The target is thioredoxin: MAIEATPANFDEQLGGPMTLVDFWADWCGPCKIMAPVLEQLEQEFGDRIKFVQFDVEQSETIPQRYKVMSIPSLVLFKDGVAKEKVTGIYPKEKLAHYLNRKLAEEK

The starting binder is a nanobody, numbered sequentially along its chain: QVQLVESGGGLVQPGGSLRLSCAASRSGLVFISVGWYRQAPGKERESVASHADGFPAKYADSVKGRFTISRDNAKNTVYLQMNSLKPEDTAVYYCTTALRRTYELSWGQGTQVTVSS

In silico complex, binder last:
Amino acid sequence: MAIEATPANFDEQLGGPMTLVDFWADWCGPCKIMAPVLEQLEQEFGDRIKFVQFDVEQSETIPQRYKVMSIPSLVLFKDGVAKEKVTGIYPKEKLAHYLNRKLAEEK
Amino acid sequence: QVQLVESGGGLVQPGGSLRLSCAASRSGLVFISVGWYRQAPGKERESVASHADGFPAKYADSVKGRFTISRDNAKNTVYLQMNSLKPEDTAVYYCTTALRRTYELSWGQGTQVTVSS
Repeated sequence: MAIEATPANFDEQLGGPMTLVDFWADWCGPCKIMAPVLEQLEQEFGDRIKFVQFDVEQSETIPQRYKVMSIPSLVLFKDGVAKEKVTGIYPKEKLAHYLNRKLAEEK
Repeated sequence: QVQLVESGGGLVQPGGSLRLSCAASRSGLVFISVGWYRQAPGKERESVASHADGFPAKYADSVKGRFTISRDNAKNTVYLQMNSLKPEDTAVYYCTTALRRTYELSWGQGTQVTVSS
């Protein structure tokens, strides 16, 4: 289950080699479609990638900092630094291939 | 991205009222969610009020009963009615919106509200 980040603890959640942050909101239908996909990805990748979710209703500054212009959006952090952003809905298989590729690039 | 411009801020005595407005740069937009945030000097930005289609309006505990969020969809304008203002309400107030069709997020530049005698 992904960690629920707050504005106060957001930066703490980025500790570690690779973190995937899901920016979402209760009123966002596409976000609800992605939720089970991300749960399955966490089961597969959770030992190598930290899964974090952030409700954008909590603060506008965190989404602005990472140029999250729409939701759902996933931001991939490497060693606490935002590297890539994935916007919209994707099937689990495509995101799994993406994450495997990013993990391989870490070598 | 939609540009948002806030107005209606200013200097007001404690107990007074202000009505903030937030106008979108284009007409014909439909928002699924609207909100107001504020940032006081030396503090983190905090949510003040928000309203999304299909949900009741939400308010920070510190403003419940004093502030009311509303909107006029025909004018693409969001409002914050602030009554019974206190010095601790002094802050820069920011408007936020999300478009219904695309879930695009937009943020304003802020308007200063100062509550002081």

All structures and binding outcomes here are computed predictions, and none comes from a laboratory measurement.

## Design 1: Leu105

The binder's Leu105, in CDR3, packs against the target's Met69, and their backbones hydrogen-bond. What happens with phenylalanine in place of Leu105?

Prediction: This is a poorer predicted binder. The ring adds contact with the target's Trp27, Ser70 and Ile71, but the binder's Ser33 and Tyr37 lose hydrogen bonds to target Glu57. The extra bulk may unsettle the fit.

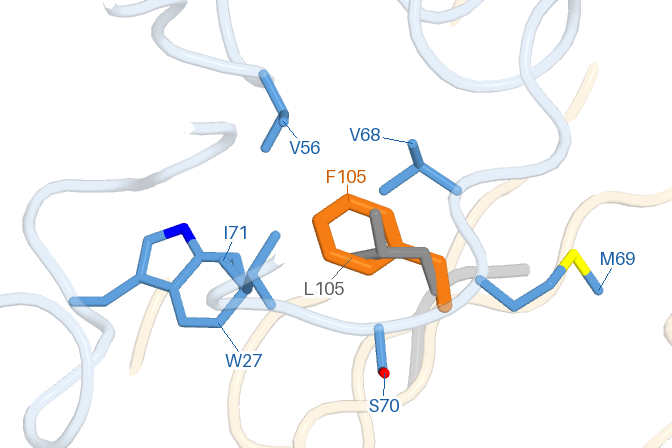
Phenylalanine in place of Leu105 near Met69 and Ile71, with the old side chain gray, the new one orange and target residues blue. Only one of the repeated predictions is pictured each time, with dashes for its possible hydrogen bonds; the text follows the consensus of the predictions, so the two can differ.

## Design 2: Tyr103

Tyr103, in CDR3, rests against the target's Trp27, Cys28, Pro30 and Ile71, with a backbone hydrogen bond to Ile71. Can leucine serve in place of Tyr103?

Prediction: The replacement is predicted to be very harmful. No reliable pose emerges, suggesting that this hydrophobic patch needs a broad, flat ring.

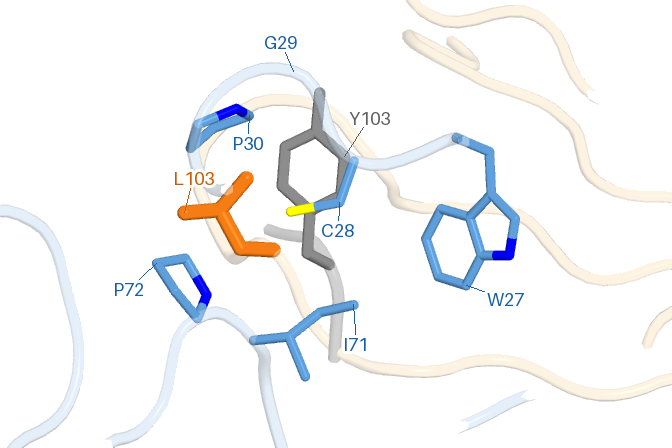
Leucine in place of Tyr103, near the target's Trp27, Pro30 and Ile71.

## Design 3: Phe55, Thr96 and Tyr103

Phe55, in CDR2, touches the target's Asp26 and Trp27, while in CDR3 Thr96 meets Glu60 and Tyr103 covers the patch around Pro30. What follows from leucine in place of Phe55, serine in place of Thr96 and phenylalanine in place of Tyr103?

Prediction: Together they are predicted to be harmless, without improving on the parent sequence, which stays. Leu55 and Ser96 give up most contact, while the binder's Lys58 gains a salt bridge to Asp26. Phe103 keeps tyrosine's contacts, so the hydroxyl seems dispensable.

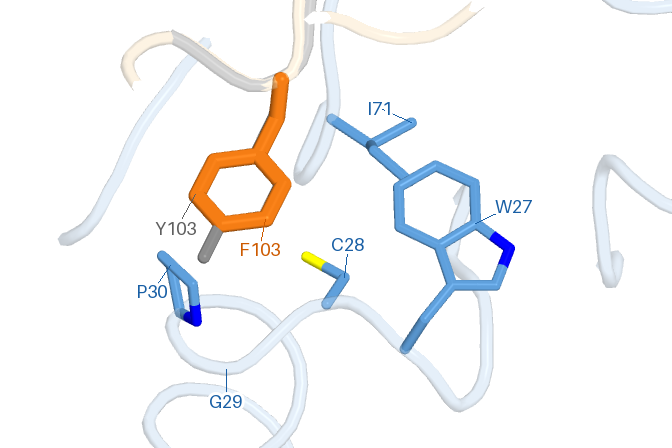
Phenylalanine in place of Tyr103, near the target's Trp27, Pro30 and Ile71.

## Design 4: Glu104

Glu104, in CDR3, only grazes the target's Met69 and Ser70. How does lysine fare in place of Glu104?

Prediction: The charge reversal is predicted to be harmful. Lysine settles against Ser70, and the contacts do not explain the decline.

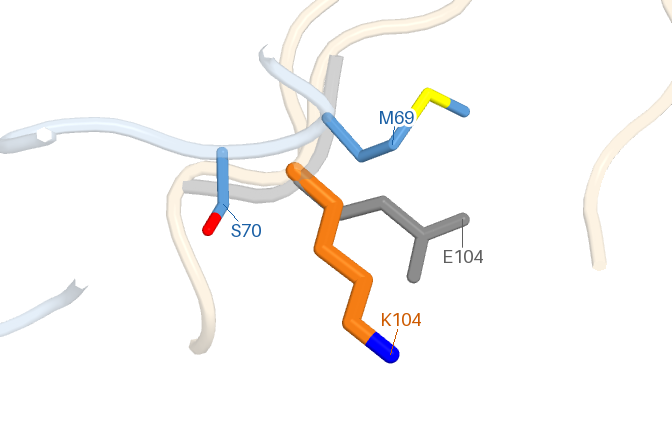
Lysine in place of Glu104, beside the target's Met69 and Ser70.

## Design 5: Ser33

Ser33, in CDR1, touches the target's Trp27 and hydrogen-bonds to Glu57. What does arginine do in place of Ser33?

Prediction: It makes a better predicted binder, which becomes the parent sequence. Arg33 still touches Trp27 and forms salt bridges with the target's Glu57 and Glu60. A long, positive side chain probably suits this acidic stretch.

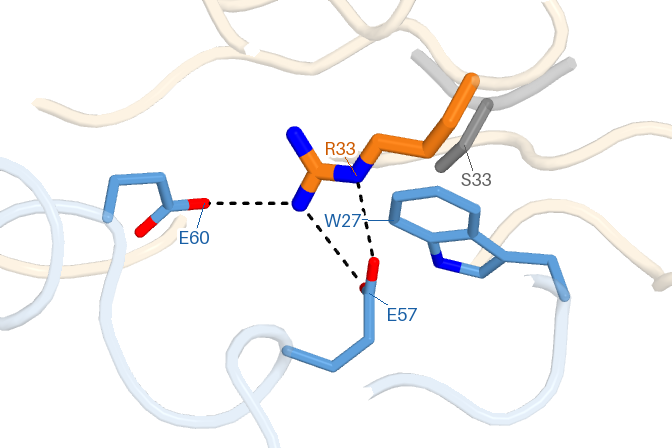
Arginine in place of Ser33, with the target's Trp27, Glu57 and Glu60.

## Design 6: Ser50

Ser50, in CDR2, now makes only faint contact with the target's Glu57. What is the effect of aspartate in place of Ser50?

Prediction: A much poorer predicted binder results. Asp50 puts a negative charge close to Glu57, and repulsion is the likely cause.

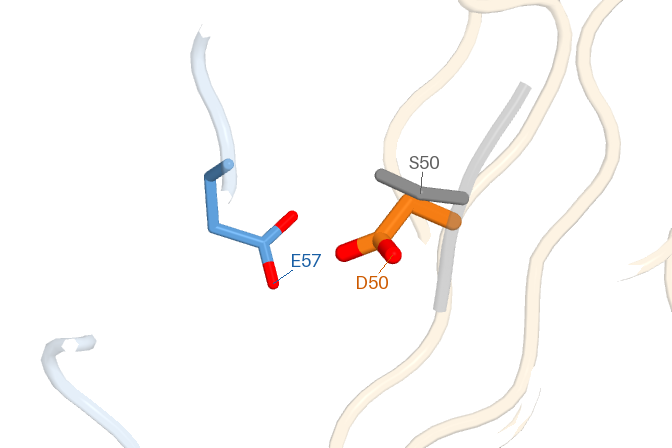
Aspartate in place of Ser50, beside the target's Glu57.

## Design 7: Leu105

Leu105 lies against the target's Met69, backbone bonded to backbone. How does the design respond to glutamate in place of Leu105?

Prediction: This is predicted to be very harmful. The binder finds no dependable pose, perhaps because burying a charge against methionine is costly.

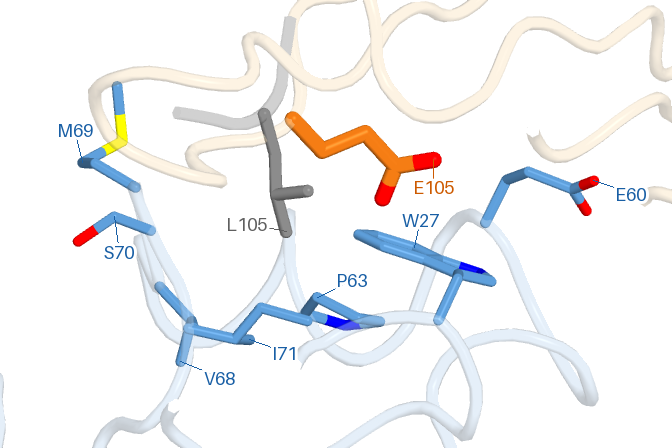
Glutamate in place of Leu105, overlaid on the parent's pose near the target's Met69 and Ile71.

## Design 8: Arg33

Arg33 touches the target's Trp27 and pairs with Glu57 and Glu60. What changes with alanine in place of Arg33?

Prediction: The design is a poorer predicted binder. Alanine retains the Trp27 contact but cannot form salt bridges. Although the binder's Arg45 pairs with Glu60 instead, the charge at position 33 appears to matter.

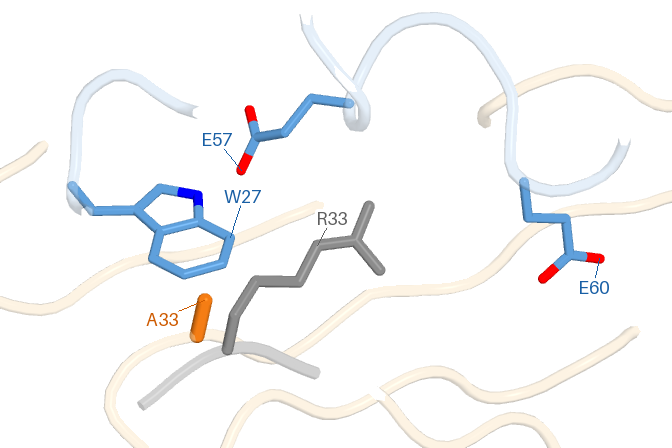
Alanine in place of Arg33, with the target's Trp27, Glu57 and Glu60.

## Design 9: Arg33, Ala52 and Thr96

Arg33 bridges the target's Glu57 and Glu60, Ala52 in CDR2 touches Trp27, and Thr96 brushes Glu60. What comes of glycine in place of Arg33, serine in place of Ala52 and histidine in place of Thr96?

Prediction: The combination is predicted to be very harmful. The pose shifts, with Ser52 and His96 against Trp27 and His96 hydrogen-bonded to Glu57. Losing Arg33's salt bridges probably contributes, though the individual effects cannot be separated.

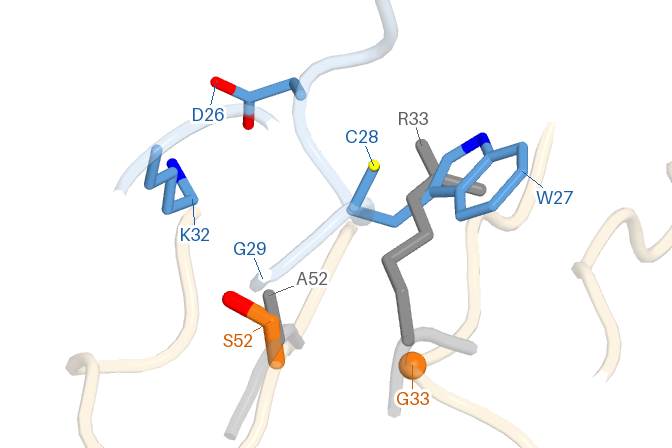
Serine in place of Ala52 and glycine in place of Arg33 near the target's Asp26 and Trp27, with the old binder overlaid on the new pose.

## Design 10: Ile32

Ile32, in CDR1, packs against the target's Trp27. How does tyrosine perform in place of Ile32?

Prediction: It gives a far poorer predicted binder. The pose is uncertain, and a large ring may be hard to accommodate beside Trp27 without disturbing the fit.

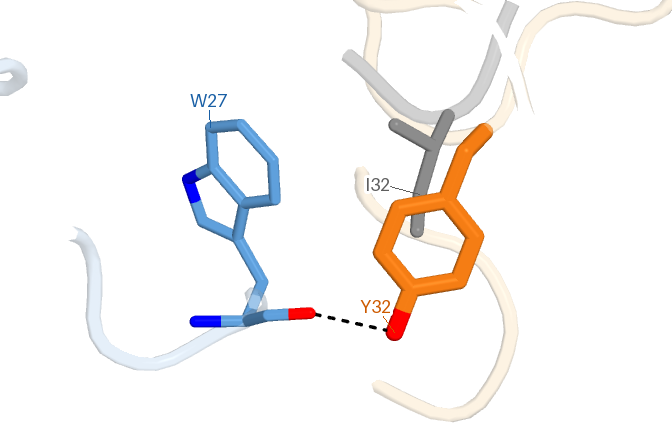
Tyrosine in place of Ile32, beside the target's Trp27.

## Design 11: Glu104

Glu104 lightly touches the target's Met69 and Ser70. What about leucine in place of Glu104?

Prediction: Leucine is predicted to be very harmful, leaving no reliable pose. Glutamate's sparse contacts cannot account for this. Since lysine also fared poorly, glutamate may help shape the loop.

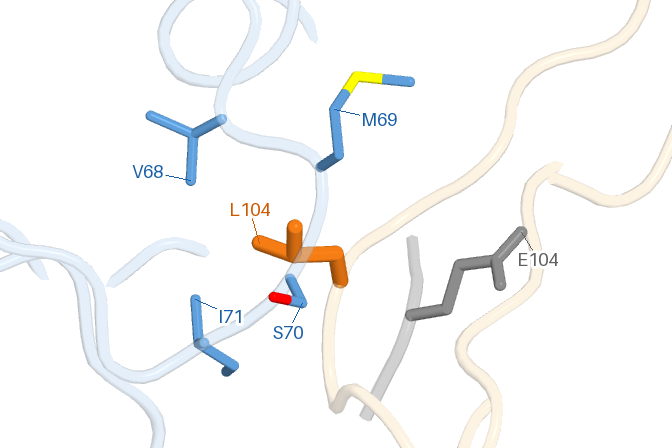
Leucine in place of Glu104, overlaid on the parent's pose near the target's Met69 and Ser70.

## Design 12: Leu105

Leu105 meets the target's Met69 through both side chain and backbone. What does tryptophan bring in place of Leu105?

Prediction: The outcome is a poorer predicted binder. Trp105 keeps the Met69 contacts, reaches the target's Val56, Val68, Ser70 and Ile71, and hydrogen-bonds to Val68's backbone. These gains do not explain the result, but as with phenylalanine, a ring may fit less comfortably than leucine.

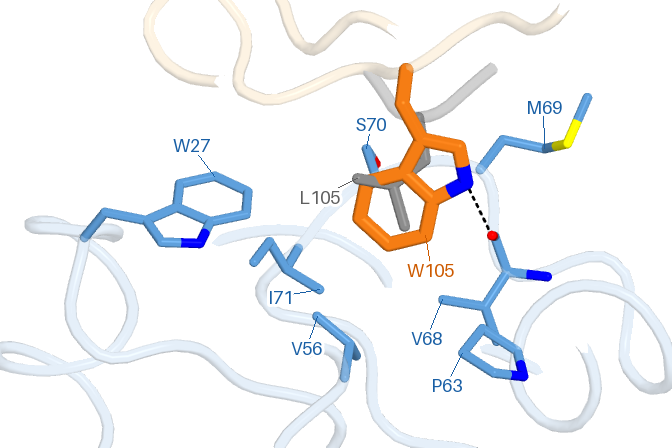
Tryptophan in place of Leu105, among the target's Val56, Val68, Met69 and Ile71.

## Design 13: Leu105

The parent sequence still has Leu105 against the target's Met69. Would arginine work in place of Leu105?

Prediction: The replacement is predicted to be very harmful, and no trustworthy pose is found. Together with the glutamate result, this suggests that the site rejects either charge.

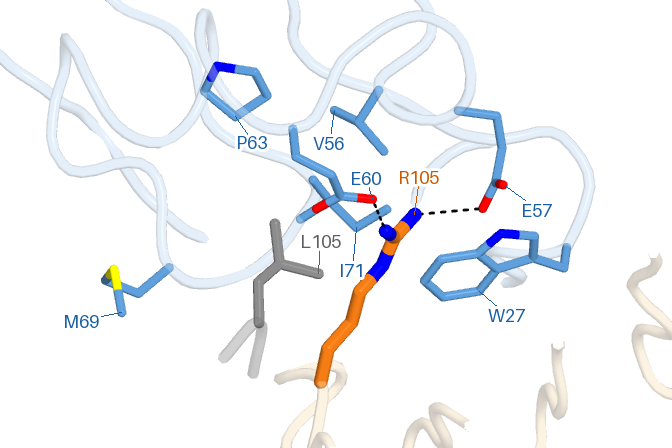
Arginine in place of Leu105, near the target's Trp27, Glu60 and Met69.

## Design 14: Phe55, Ala57 and Arg100

Phe55 packs against the target's Asp26 and Trp27, while Ala57 in CDR2 and Arg100 in CDR3 make no lasting target contact. What happens with arginine in place of Phe55, proline in place of Ala57 and lysine in place of Arg100?

Prediction: The set is predicted to be helpful, and all three replacements enter the parent sequence. Arg55 forms a salt bridge with Asp26 and hydrogen-bonds to its backbone, despite the target's positive Lys32 nearby. Pro57 and Lys100 make no steady contact but could influence loop shape, so no single replacement can take the credit.

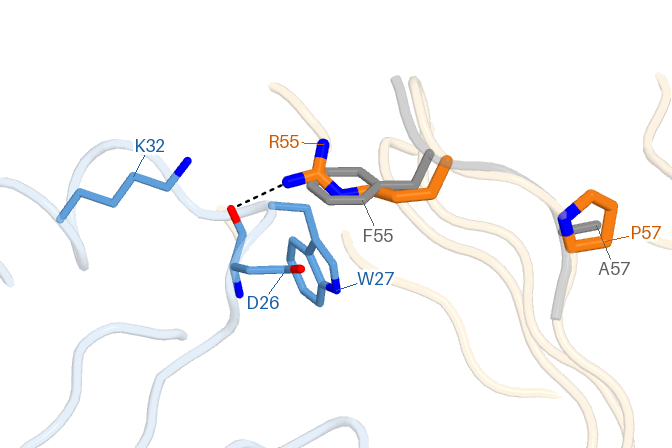
Arginine in place of Phe55 and proline in place of Ala57, with the target's Asp26, Trp27 and Lys32.

## Design 15: Ala98

Ala98, in CDR3, sits against the target's Trp27. What results from tyrosine in place of Ala98?

Prediction: Tyrosine is predicted to be harmful. It also reaches the target's Ile71, but the binder's Leu105 loses its packing against Met69, and Trp107 loses contacts with Glu60 and Pro63. The ring probably crowds its neighbors.

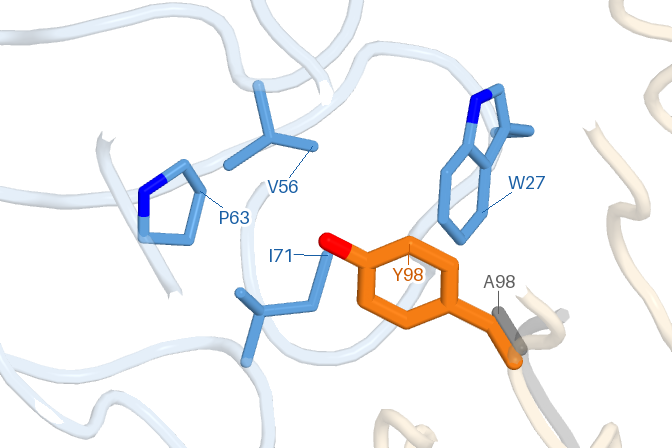
Tyrosine in place of Ala98, near the target's Trp27 and Ile71.

## Design 16: Arg55

Arg55 pairs with the target's Asp26 and bonds to its backbone, close to Lys32. How does tyrosine compare in place of Arg55?

Prediction: The replacement is predicted to be neutral, and the parent sequence keeps arginine. Tyr55 preserves the backbone hydrogen bond and packs against Asp26 and Trp27. Added packing and relief from Lys32's like charge may offset the lost salt bridge.

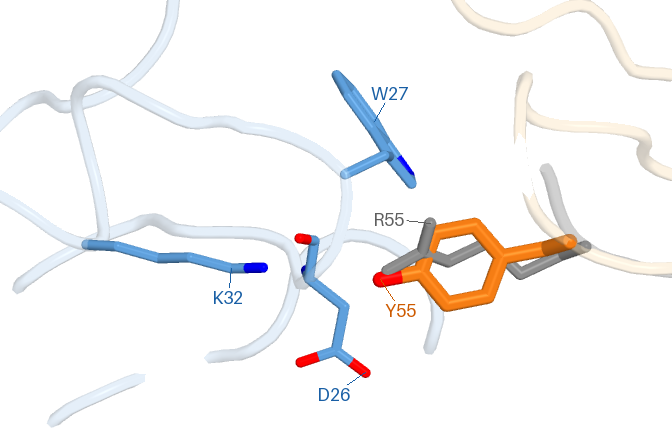
Tyrosine in place of Arg55, with the target's Asp26, Trp27 and Lys32.

## Design 17: Ile32, Arg55 and Tyr103

Ile32 touches the target's Trp27, Arg55 pairs with Asp26, and Tyr103 spans Trp27, Cys28, Pro30 and Ile71. What follows from phenylalanine in place of Ile32, threonine in place of Arg55 and isoleucine in place of Tyr103?

Prediction: This is a much poorer predicted binder. Phe32 and Thr55 touch Trp27, but the pose shifts. Ile103 leaves Cys28 and Pro30 and loses its backbone bond to Ile71, while Arg33 loses its salt bridge to Glu60. Blame cannot be assigned, though the result echoes those for tyrosine at 32 and leucine at 103.

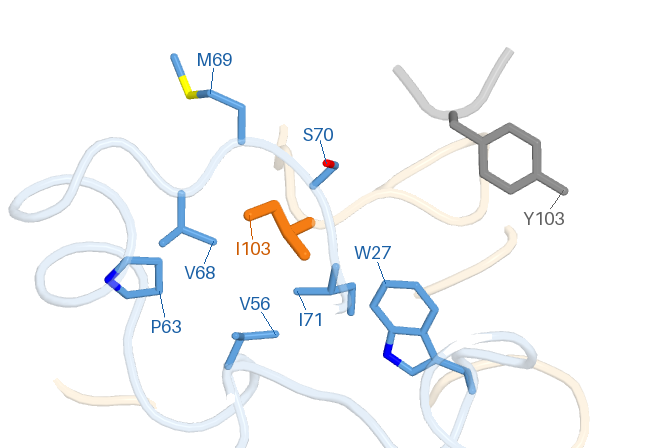
Isoleucine in place of Tyr103 near the target's Trp27, Met69 and Ile71, with the old binder overlaid on the new pose.

## What the predictions favor

Design 14 is the best overall and a far better predicted binder than the start, carrying Arg33, Arg55, Pro57 and Lys100: QVQLVESGGGLVQPGGSLRLSCAASRSGLVFIRVGWYRQAPGKERESVASHADGRPPKYADSVKGRFTISRDNAKNTVYLQMNSLKPEDTAVYYCTTALKRTYELSWGQGTQVTVSS

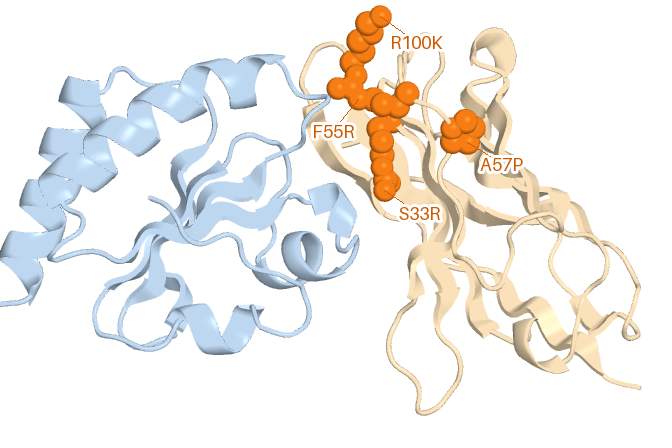
The whole final complex, with the target pale blue, the binder pale orange and side chains that differ from the start as orange spheres.

The predictions favor a binder that surrounds the target's Trp27 with compact side chains at 32, 52 and 98 and an aromatic ring at 103. Positions 103 and 105 make backbone hydrogen bonds to the target's Ile71 and Met69, with leucine the best side chain tried at 105. The binder's framework residues Tyr37, Arg45, Ser47 and Trp107 support the interface along the target's Glu60 to Gln64.

For the acidic surface, the predictions favor arginine at 33, facing the target's Glu57 and Glu60, and arginine or tyrosine at 55, bonded to Asp26's backbone. They favor keeping the binder's Glu104 despite its slight contact. They argue against a negative charge at 50, large rings at 32, 98 or 105, either charge at 105, and loss of the ring at 103.